# Editing a nanobody against a SinR family protein

The target, a SinR family protein from the Parcubacteria group: MTHLISYSLHRPGQEYSRLYKAIESISGTYWHHTTSAWLVETPLSAKQVYDLISPYALDANDEIVVFRLQGDWYGKINESDGLNWLHKRKFL

The starting nanobody, numbered straight along its chain: EVQLVESGGGQVETGGSLRLSCQASGSTSDIKLEAWFRQRPGKEREFVATIILAFGTTTYGSSVKGRFTISRDNAKSTVYLQMNSLKPEDTAVYYCYASMKYGSSWGQGTQVTVSS

The predicted pose of the binder on its target:
């Protein structure tokens, strides 16, 4: 299953290293080619993904939403590895 | 590559306890997350518990929270599931799961049967 993690972080990005490491720990196969979004491939649900990463949202105003992705995607990715990663997903 | 082997399954009476083990071998320093899943008869595989190795962060499925505890012995590359206050609904095949930098692995599963 592929999940989108989307966030708005209200502190300097360097303060969120534990959040980033938690996301990277969920899956060895992840995508991070936009500034505020990650894709992770995991058997975990959106809630389980959220529960593992939300302790590291440091600011009371930080926002995190997790979606399970199914079906179609489309877009422009300048970096070829990011584009190739998306083509390898099945989005079931 | 990481191989996972579960053990400790068996039959136990309602209200009893059981401890599952999952020993990892191979490239075990690459493991970032371990989890337990289960498949009850006629059901889809469902989440039980997980641990992030870097921080020790855990989370549990709602049906097992407060009864089950996941833990890890880093020196042995072994993850455990302590199952207390067992119910007939906990009867399932329990699977170990690991996520690594370059993929994931599943164990073969161990049967747990809770009799009334």
């Amino acid at each position: 299953m592929t999940h989108l993690i989307s966030y708005s972080l209200h502190r300097p990005g360097q303060e969120y290293s534990r959040l980033y490491k938690a996301i990277e720990s969920i899956s060895g196969t992840y995508w991070h080619h936009t500034t505020s979004a990650w894709l992770v491939e995991t058997p975990l649900s959106a809630k389980q993904v959220y529960d593992l990463i939300s302790p590291y949202a440091l600011d009371a105003n930080d926002e995190i939403v997790v979606f399970r992705l199914q079906g179609d995607w489309y877009g422009k990715i300048n970096e070829s590895d990011g584009l190739n990663w998306l083509h390898k997903r099945k989005f079931l | 590559e990481v191989q996972l082997v579960e053990s400790g399954g068996g039959q136990v009476e309602t209200g009893g306890s059981l401890r599952l083990s999952c020993q990892a071998s191979g490239s075990t320093s690459d493991i970032k997350l371990e989890a337990w899943f289960r498949q009850r008869p006629g059901k889809e595989r469902e989440f039980v518990a997980t641990i992030i190795l870097a921080f020790g962060t855990t989370t549990y499925g709602s049906s097992v929270k407060g009864r089950f505890t996941i833990s890890r012995d880093n020196a042995k590359s072994t993850v455990y599931l302590q199952m207390n206050s067992l119910k007939p609904e906990d009867t399932a095949v329990y699977y170990c799961y690991a996520s690594m930098k370059y993929g994931s692995s599943w164990g073969q599963g161990t049967q747990v049967t809770v009799s009334s």

Every structure and change in binding described here was computed, not measured.

## Round 1: tyrosine 97 to tryptophan, methionine 100 to phenylalanine

We began in the binder's CDR3, where Tyr97 rested on target Pro43 and Met100 made a backbone hydrogen bond with target Gly28. Edited this way, the binder was predicted to bind about as strongly as its parent, the starting design, which we kept.

Trp97 still covered the proline, suggesting that either aromatic ring suited it. Phe100 only grazed Gly28, but binder Tyr102 took over the backbone bond.

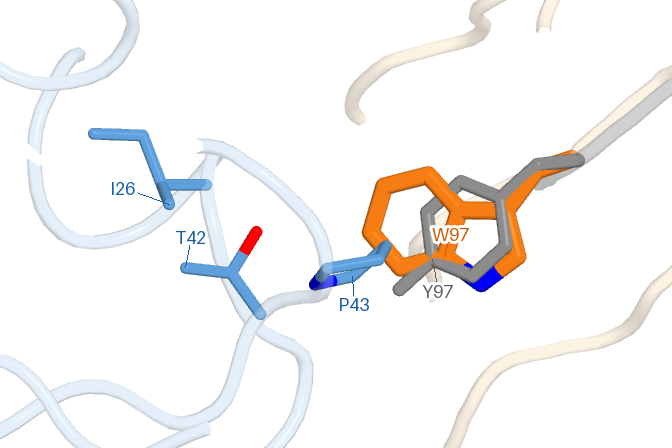
Tyrosine 97 to tryptophan near target Ile26, Thr42 and Pro43, with the old side chain gray, the new one orange and target residues blue. Here and below, any dashes link polar atoms that lie close in one sampled model; the description keeps to bonds found in a majority of the models.

## Round 2: alanine 54 to glutamate, phenylalanine 55 to leucine

In CDR2, Ala54 touched target Lys21, while Phe55 lay against target Arg18, Lys21, Ala22 and Tyr56. Predicted binding went up, and this became the parent.

Glu54 formed a salt bridge with Lys21, and Leu55 kept all four of the ring's partners. The charge pair was a plausible cause, though neither edit was tried alone.

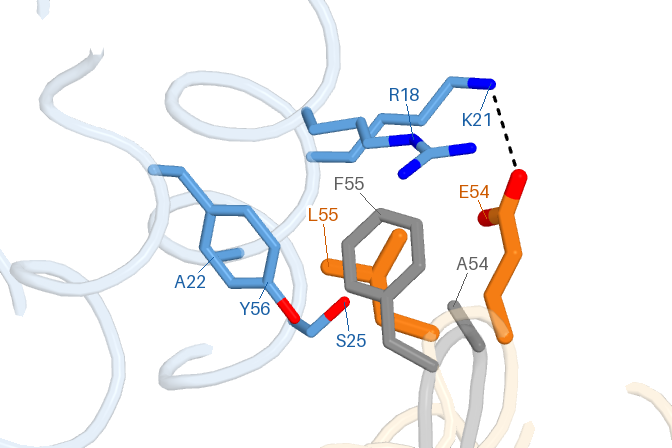
Alanine 54 to glutamate and phenylalanine 55 to leucine, beside target Arg18, Lys21, Ala22 and Tyr56.

## Round 3: threonine 57 to valine, serine 99 to leucine

Thr57 in CDR2 hydrogen-bonded to target Tyr56, and Ser99 in CDR3 to the backbone of target Ile26 and Gly28. The binder bearing these edits was modelled to engage the target far less tightly than the parent.

Val57 barely reached target Leu52 and Tyr56, while Leu99 merely leaned on target Ser27 and Gly28. Both had lost a hydroxyl, and hydrocarbon probably could not replace those bonds.

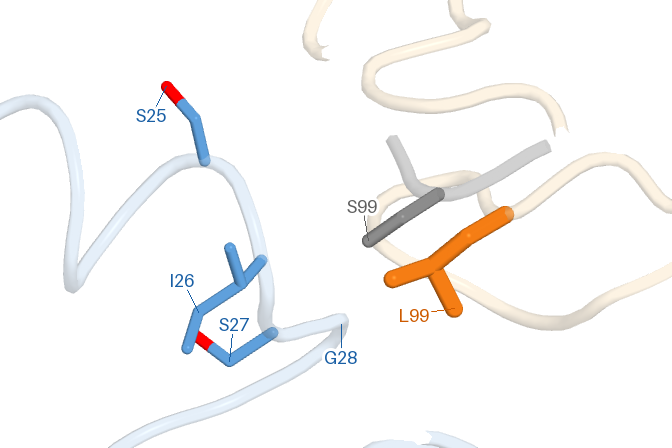
Serine 99 to leucine, with target Ser25 through Gly28.

## Round 4: threonine 50 to phenylalanine, threonine 59 to phenylalanine, serine 99 to asparagine

Both CDR2 threonines sat against target Leu52, Thr59 also touched target Asp51, and Ser99 bonded to the target's backbone. When these edits entered the parent, predicted binding declined sharply.

No reliable pose emerged, leaving no contacts to read. Two large rings may have crowded Leu52.

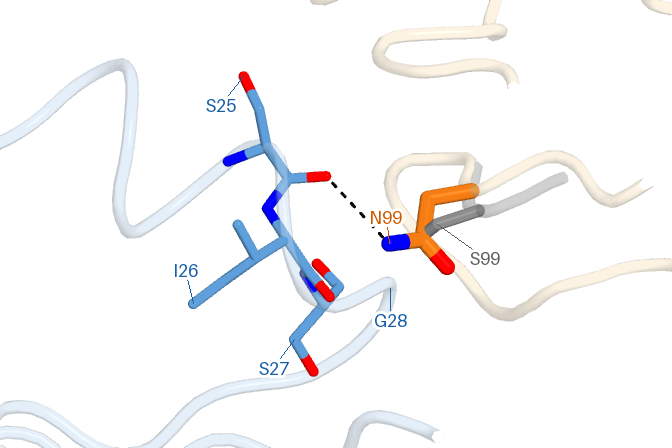
Serine 99 to asparagine, with target Ser25 through Gly28.

## Round 5: leucine 55 to valine, tyrosine 97 to arginine, methionine 100 to tyrosine

Leu55 lay against target Arg18, Lys21, Ala22 and Tyr56, Tyr97 covered target Pro43, and Met100 bonded to target Gly28. Carrying these edits, the binder was expected to attach far less firmly.

Its placement was uncertain. Shortening one hydrophobic contact while putting charge into another might have been the cost.

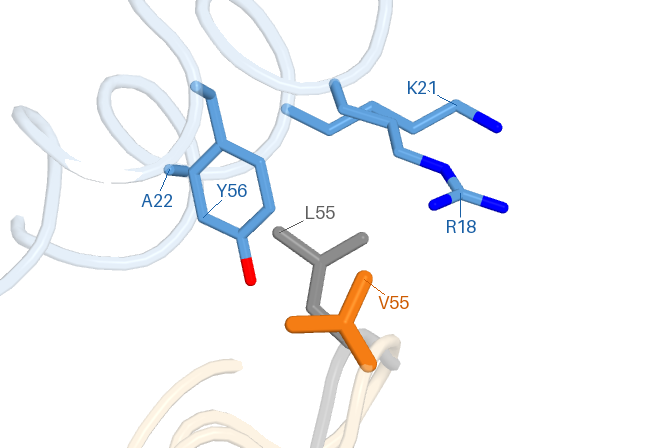
Leucine 55 to valine, laid onto the parent's pose near target Arg18, Lys21, Ala22 and Tyr56.

## Round 6: isoleucine 52 to valine, threonine 59 to serine, serine 99 to asparagine

The binder's Ile52, in CDR2, spanned target Ala22, Ser25 and Leu52. Thr59 touched target Asp51 and Leu52, and Ser99 held the target's backbone. So edited, the binder was predicted to bind less strongly.

Val52 reached only Leu52, and Ser59 scarcely met its partners. Asn99 still made backbone bonds, to target Ser25 and Gly28, so thinner packing seemed the likelier explanation.

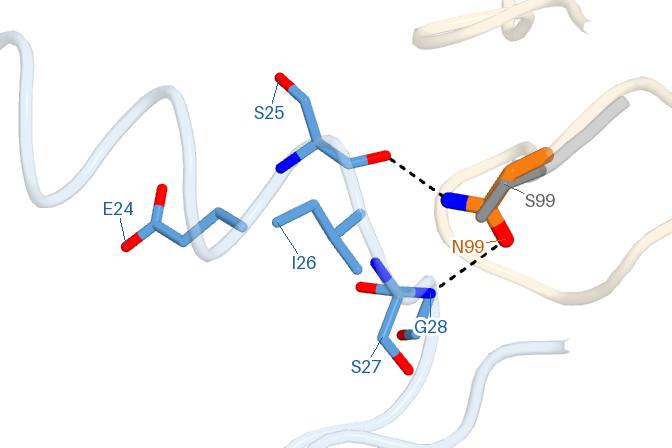
Serine 99 to asparagine, with target Glu24 through Gly28.

## Round 7: isoleucine 31 to valine, methionine 100 to leucine, tyrosine 102 to lysine

Ile31 in CDR1 had no steady target contact. In CDR3, Met100 bonded to target Gly28, which Tyr102 only brushed. Computed binding rose, giving us a new parent.

The new residues hardly touched the target. However, binder Thr57 now packed on target Leu52 and Tyr56, and Ser99 gained a backbone bond to target Ser25, so the benefit may have been indirect.

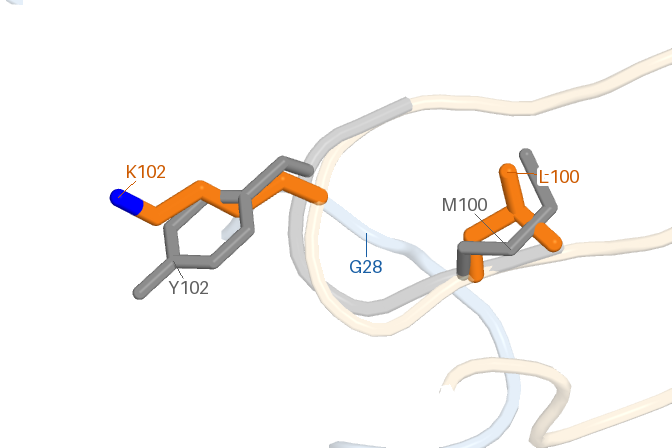
Methionine 100 to leucine and tyrosine 102 to lysine, near target Gly28.

## Round 8: lysine 32 to tyrosine, threonine 57 to valine, serine 99 to isoleucine

Lys32 in CDR1 rested on target Ser25, Thr57 bonded to target Tyr56, and Ser99 now bonded along the backbone of target Ser25 through Gly28. This variant was modelled to engage far less tightly than the parent.

All three replacements still packed against the target, but the hydrogen bonds from 57 and 99 vanished. As in round 3, touching was apparently no substitute for bonding.

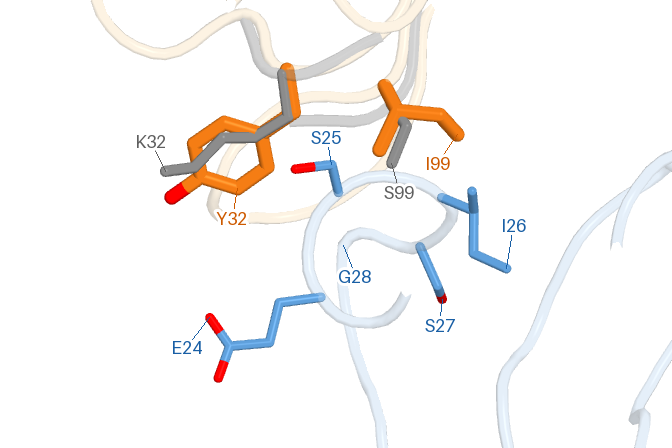
Serine 99 to isoleucine and lysine 32 to tyrosine, with target Glu24 through Gly28.

## Round 9: leucine 33 to isoleucine, isoleucine 52 to alanine, glutamate 54 to alanine

Leu33 in CDR1 met target Ile26, Ile52 spanned target Ala22, Ser25 and Leu52, and Glu54 paired with target Lys21. With these edits introduced, predicted binding fell steeply.

The complex had no dependable arrangement. The alanines removed hydrophobic bulk and a charged partner, either of which could have mattered.

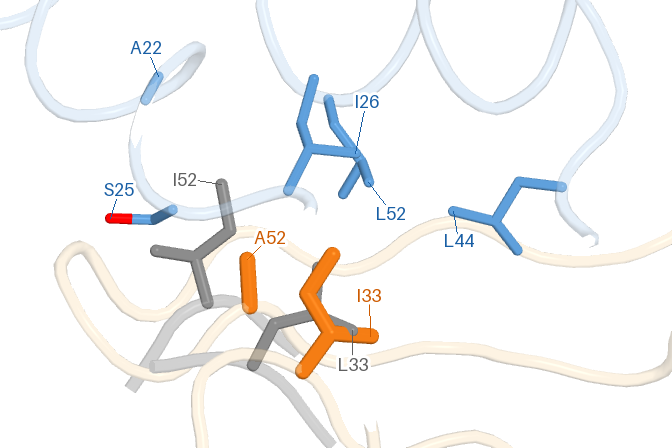
Leucine 33 to isoleucine and isoleucine 52 to alanine, among target Ala22, Ser25, Ile26, Leu44 and Leu52.

## Round 10: threonine 57 to isoleucine, glycine 103 to tyrosine

Thr57 touched target Leu52 and Tyr56, bonding to the latter, while Gly103 in CDR3 skimmed target Gly28. Carrying this pair, the binder was expected to attach much less firmly.

Ile57 kept only packing on Tyr56, and Tyr103 found no steady partner. The missing hydroxyl was again a suspect, although replacing a flexible glycine could also have strained the loop.

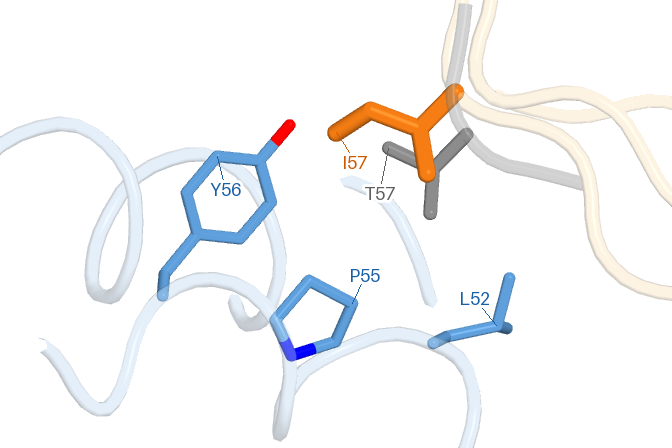
Threonine 57 to isoleucine, beside target Leu52, Pro55 and Tyr56.

## Round 11: threonine 50 to leucine, isoleucine 52 to leucine

Both binder residues met target Leu52, and Ile52 also reached target Ala22 and Ser25. With two leucines there, the binder was predicted to bind less strongly.

Leu50 added target Leu44, but the binder's new Leu52 lost Ser25, and its Ser99 shed two backbone bonds. Shape seemed to matter more than added hydrophobicity.

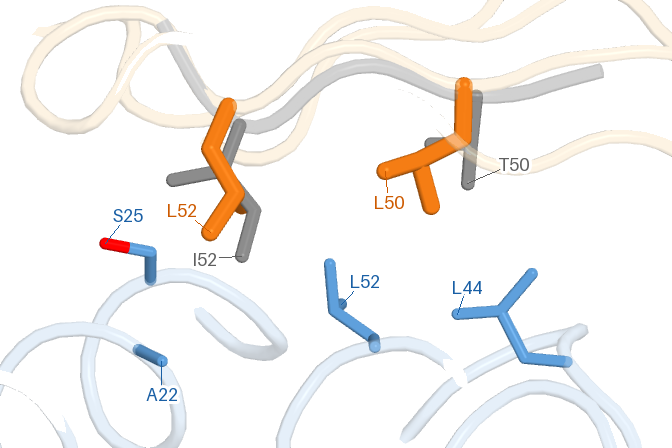
Threonine 50 to leucine and isoleucine 52 to leucine, among target Ala22, Ser25, Leu44 and Leu52.

## Round 12: aspartate 30 to serine, serine 99 to threonine

Asp30 in CDR1 had no lasting target contact, whereas Ser99 bonded to target Ser25 through Gly28. Predicted binding stayed about flat, and the parent remained.

Ser30 was equally detached. Thr99 kept a backbone bond to target Ile26 and packed on Ile26 and Ser27, suggesting that a small hydroxyl-bearing residue sufficed.

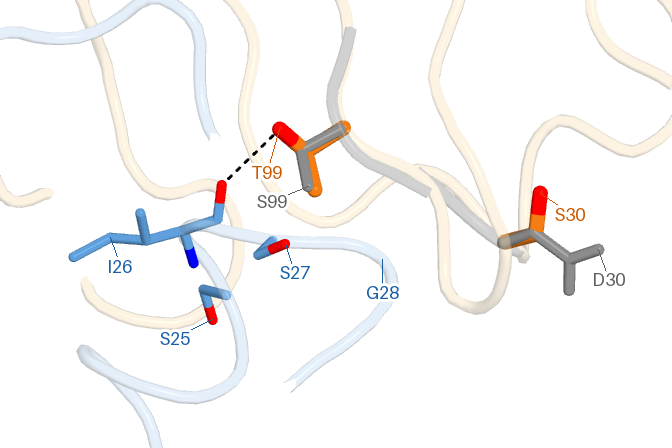
Serine 99 to threonine and aspartate 30 to serine, with target Ser25 through Gly28.

## Round 13: leucine 100 to isoleucine, lysine 101 to serine

Both CDR3 residues grazed target Gly28, and Leu100 also target Ser27. The edited binder was modelled to engage about as tightly as the parent, which stayed.

Both replacements just brushed Gly28, so these side chains probably contributed little directly.

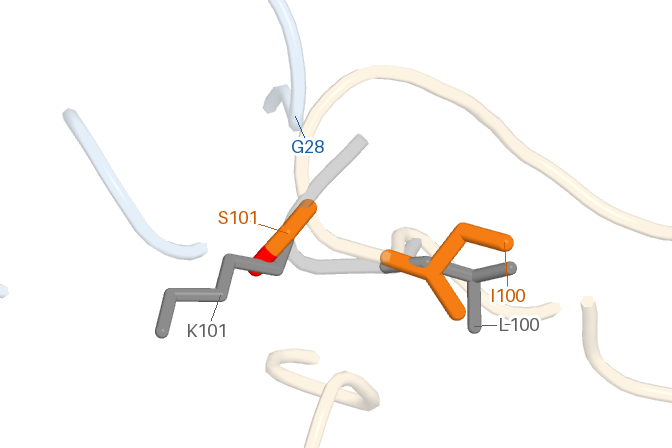
Leucine 100 to isoleucine and lysine 101 to serine, near target Gly28.

## Round 14: isoleucine 52 to methionine, leucine 100 to tryptophan, lysine 102 to asparagine

Ile52 lay across target Ala22, Ser25 and Leu52, while Leu100 and Lys102 hovered by target Gly28. When these edits went in, computed binding declined.

Met52 kept all three partners, and Asn102 gained a backbone bond with Gly28. Yet binder Thr57 lost its packing and Ser99 one bond, perhaps reflecting a subtly shifted fit.

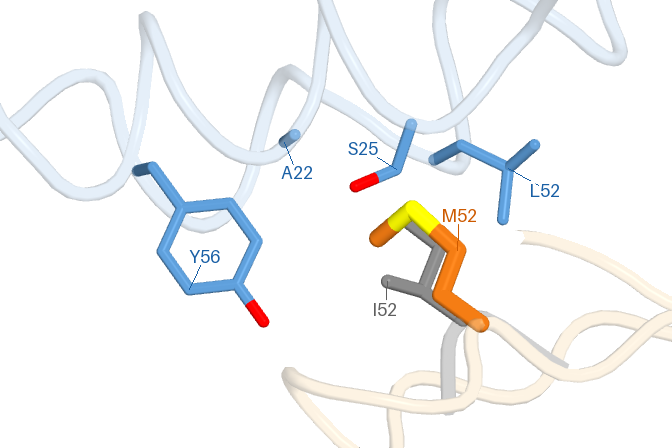
Isoleucine 52 to methionine, among target Ala22, Ser25, Leu52 and Tyr56.

## Round 15: glutamate 34 to valine, serine 104 to aspartate

Neither Glu34 in CDR1 nor Ser104 in CDR3 touched the target steadily. Carrying these edits, the binder was expected to attach more firmly, and it became the parent.

Neither replacement made steady contact either, so the contacts did not explain the gain.

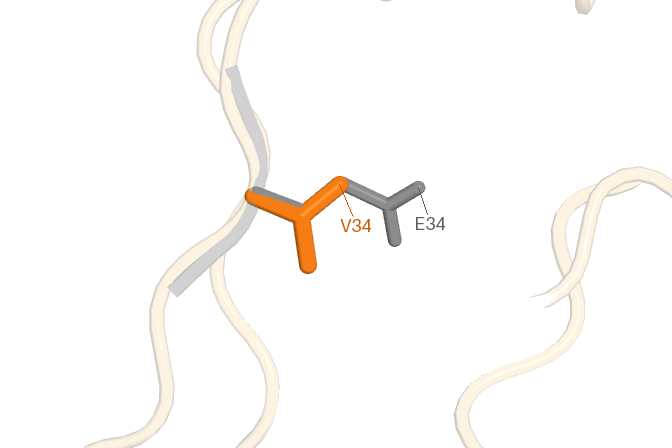
Glutamate 34 to valine, with no target residue close enough to draw.

## Round 16: threonine 57 to glutamine, tyrosine 97 to arginine

Thr57 packed on target Leu52 and Tyr56, bonding to the tyrosine, and Tyr97 covered target Pro43. Edited here, the binder was predicted to bind less strongly.

Both replacements preserved those contacts, but binder Ser99 lost most of its backbone bonds. Arginine may have been a poor stand-in for the ring, disturbing CDR3, though glutamine could have shared the blame.

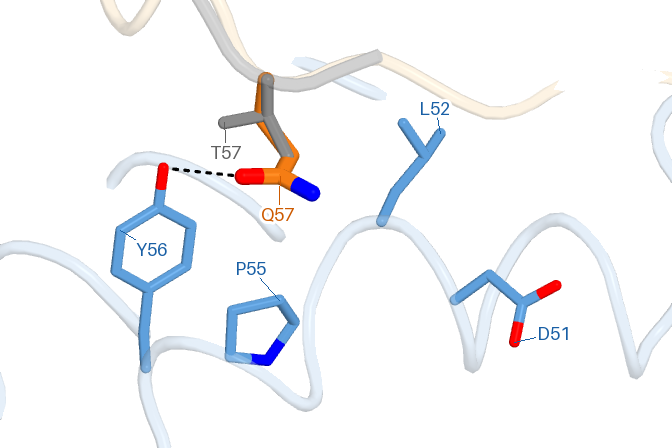
Threonine 57 to glutamine, beside target Asp51, Leu52, Pro55 and Tyr56.

## Round 17: leucine 55 to proline, tyrosine 97 to glutamate

Leu55 touched target Lys21, Ala22 and Tyr56, and Tyr97 lay on target Pro43. Predicted binding dropped far below the parent's.

No trustworthy pose was found. Proline might have distorted CDR2, and glutamate offered charge to a nonpolar ring.

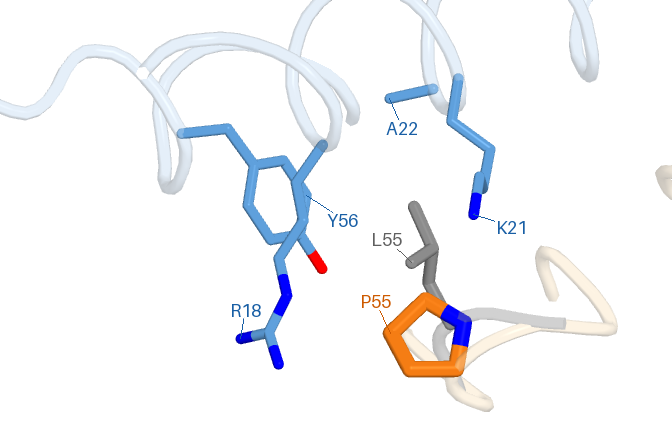
Leucine 55 to proline, laid onto the parent's pose near target Arg18, Lys21, Ala22 and Tyr56.

## What this target asks of a binder

The best design came from round 15 and also carried the edits of rounds 2 and 7. It had a confidently modelled interface and was predicted to bind far better than the start.

Its sequence: EVQLVESGGGQVETGGSLRLSCQASGSTSDVKLVAWFRQRPGKEREFVATIILELGTTTYGSSVKGRFTISRDNAKSTVYLQMNSLKPEDTAVYYCYASLKKGDSWGQGTQVTVSS

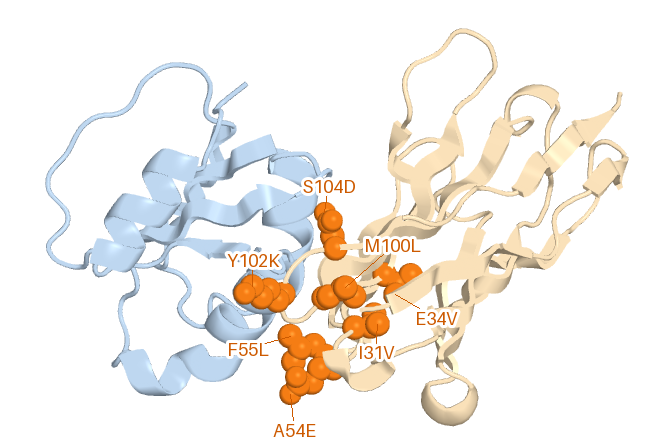
The final complex, with the target pale blue, the binder pale orange and side chains differing from the start as orange spheres.

Since edits always came in groups, each preference was an inference. The predictions favored serine or threonine at binder position 99, bonding to the backbone of the target's Ser25 to Gly28 stretch, and threonine at 57, bonding to target Tyr56. They favored glutamate at 54 opposite target Lys21, with leucine at 55.

Around target Leu52, they favored isoleucine at 52 flanked by threonines at 50 and 59. On target Pro43, they favored an aromatic ring at 97, alongside framework Phe37 and Trp106. Binder Leu33 on target Ile26 and Phe47 on target Leu44 and Gln48 added further packing.

The predictions argued against hydrocarbon side chains at 57 or 99, extra bulk at 50, reshaping 52, valine or proline at 55, and charge at 97. Positions with little direct contact offered more freedom, and supplied two of the three predicted gains.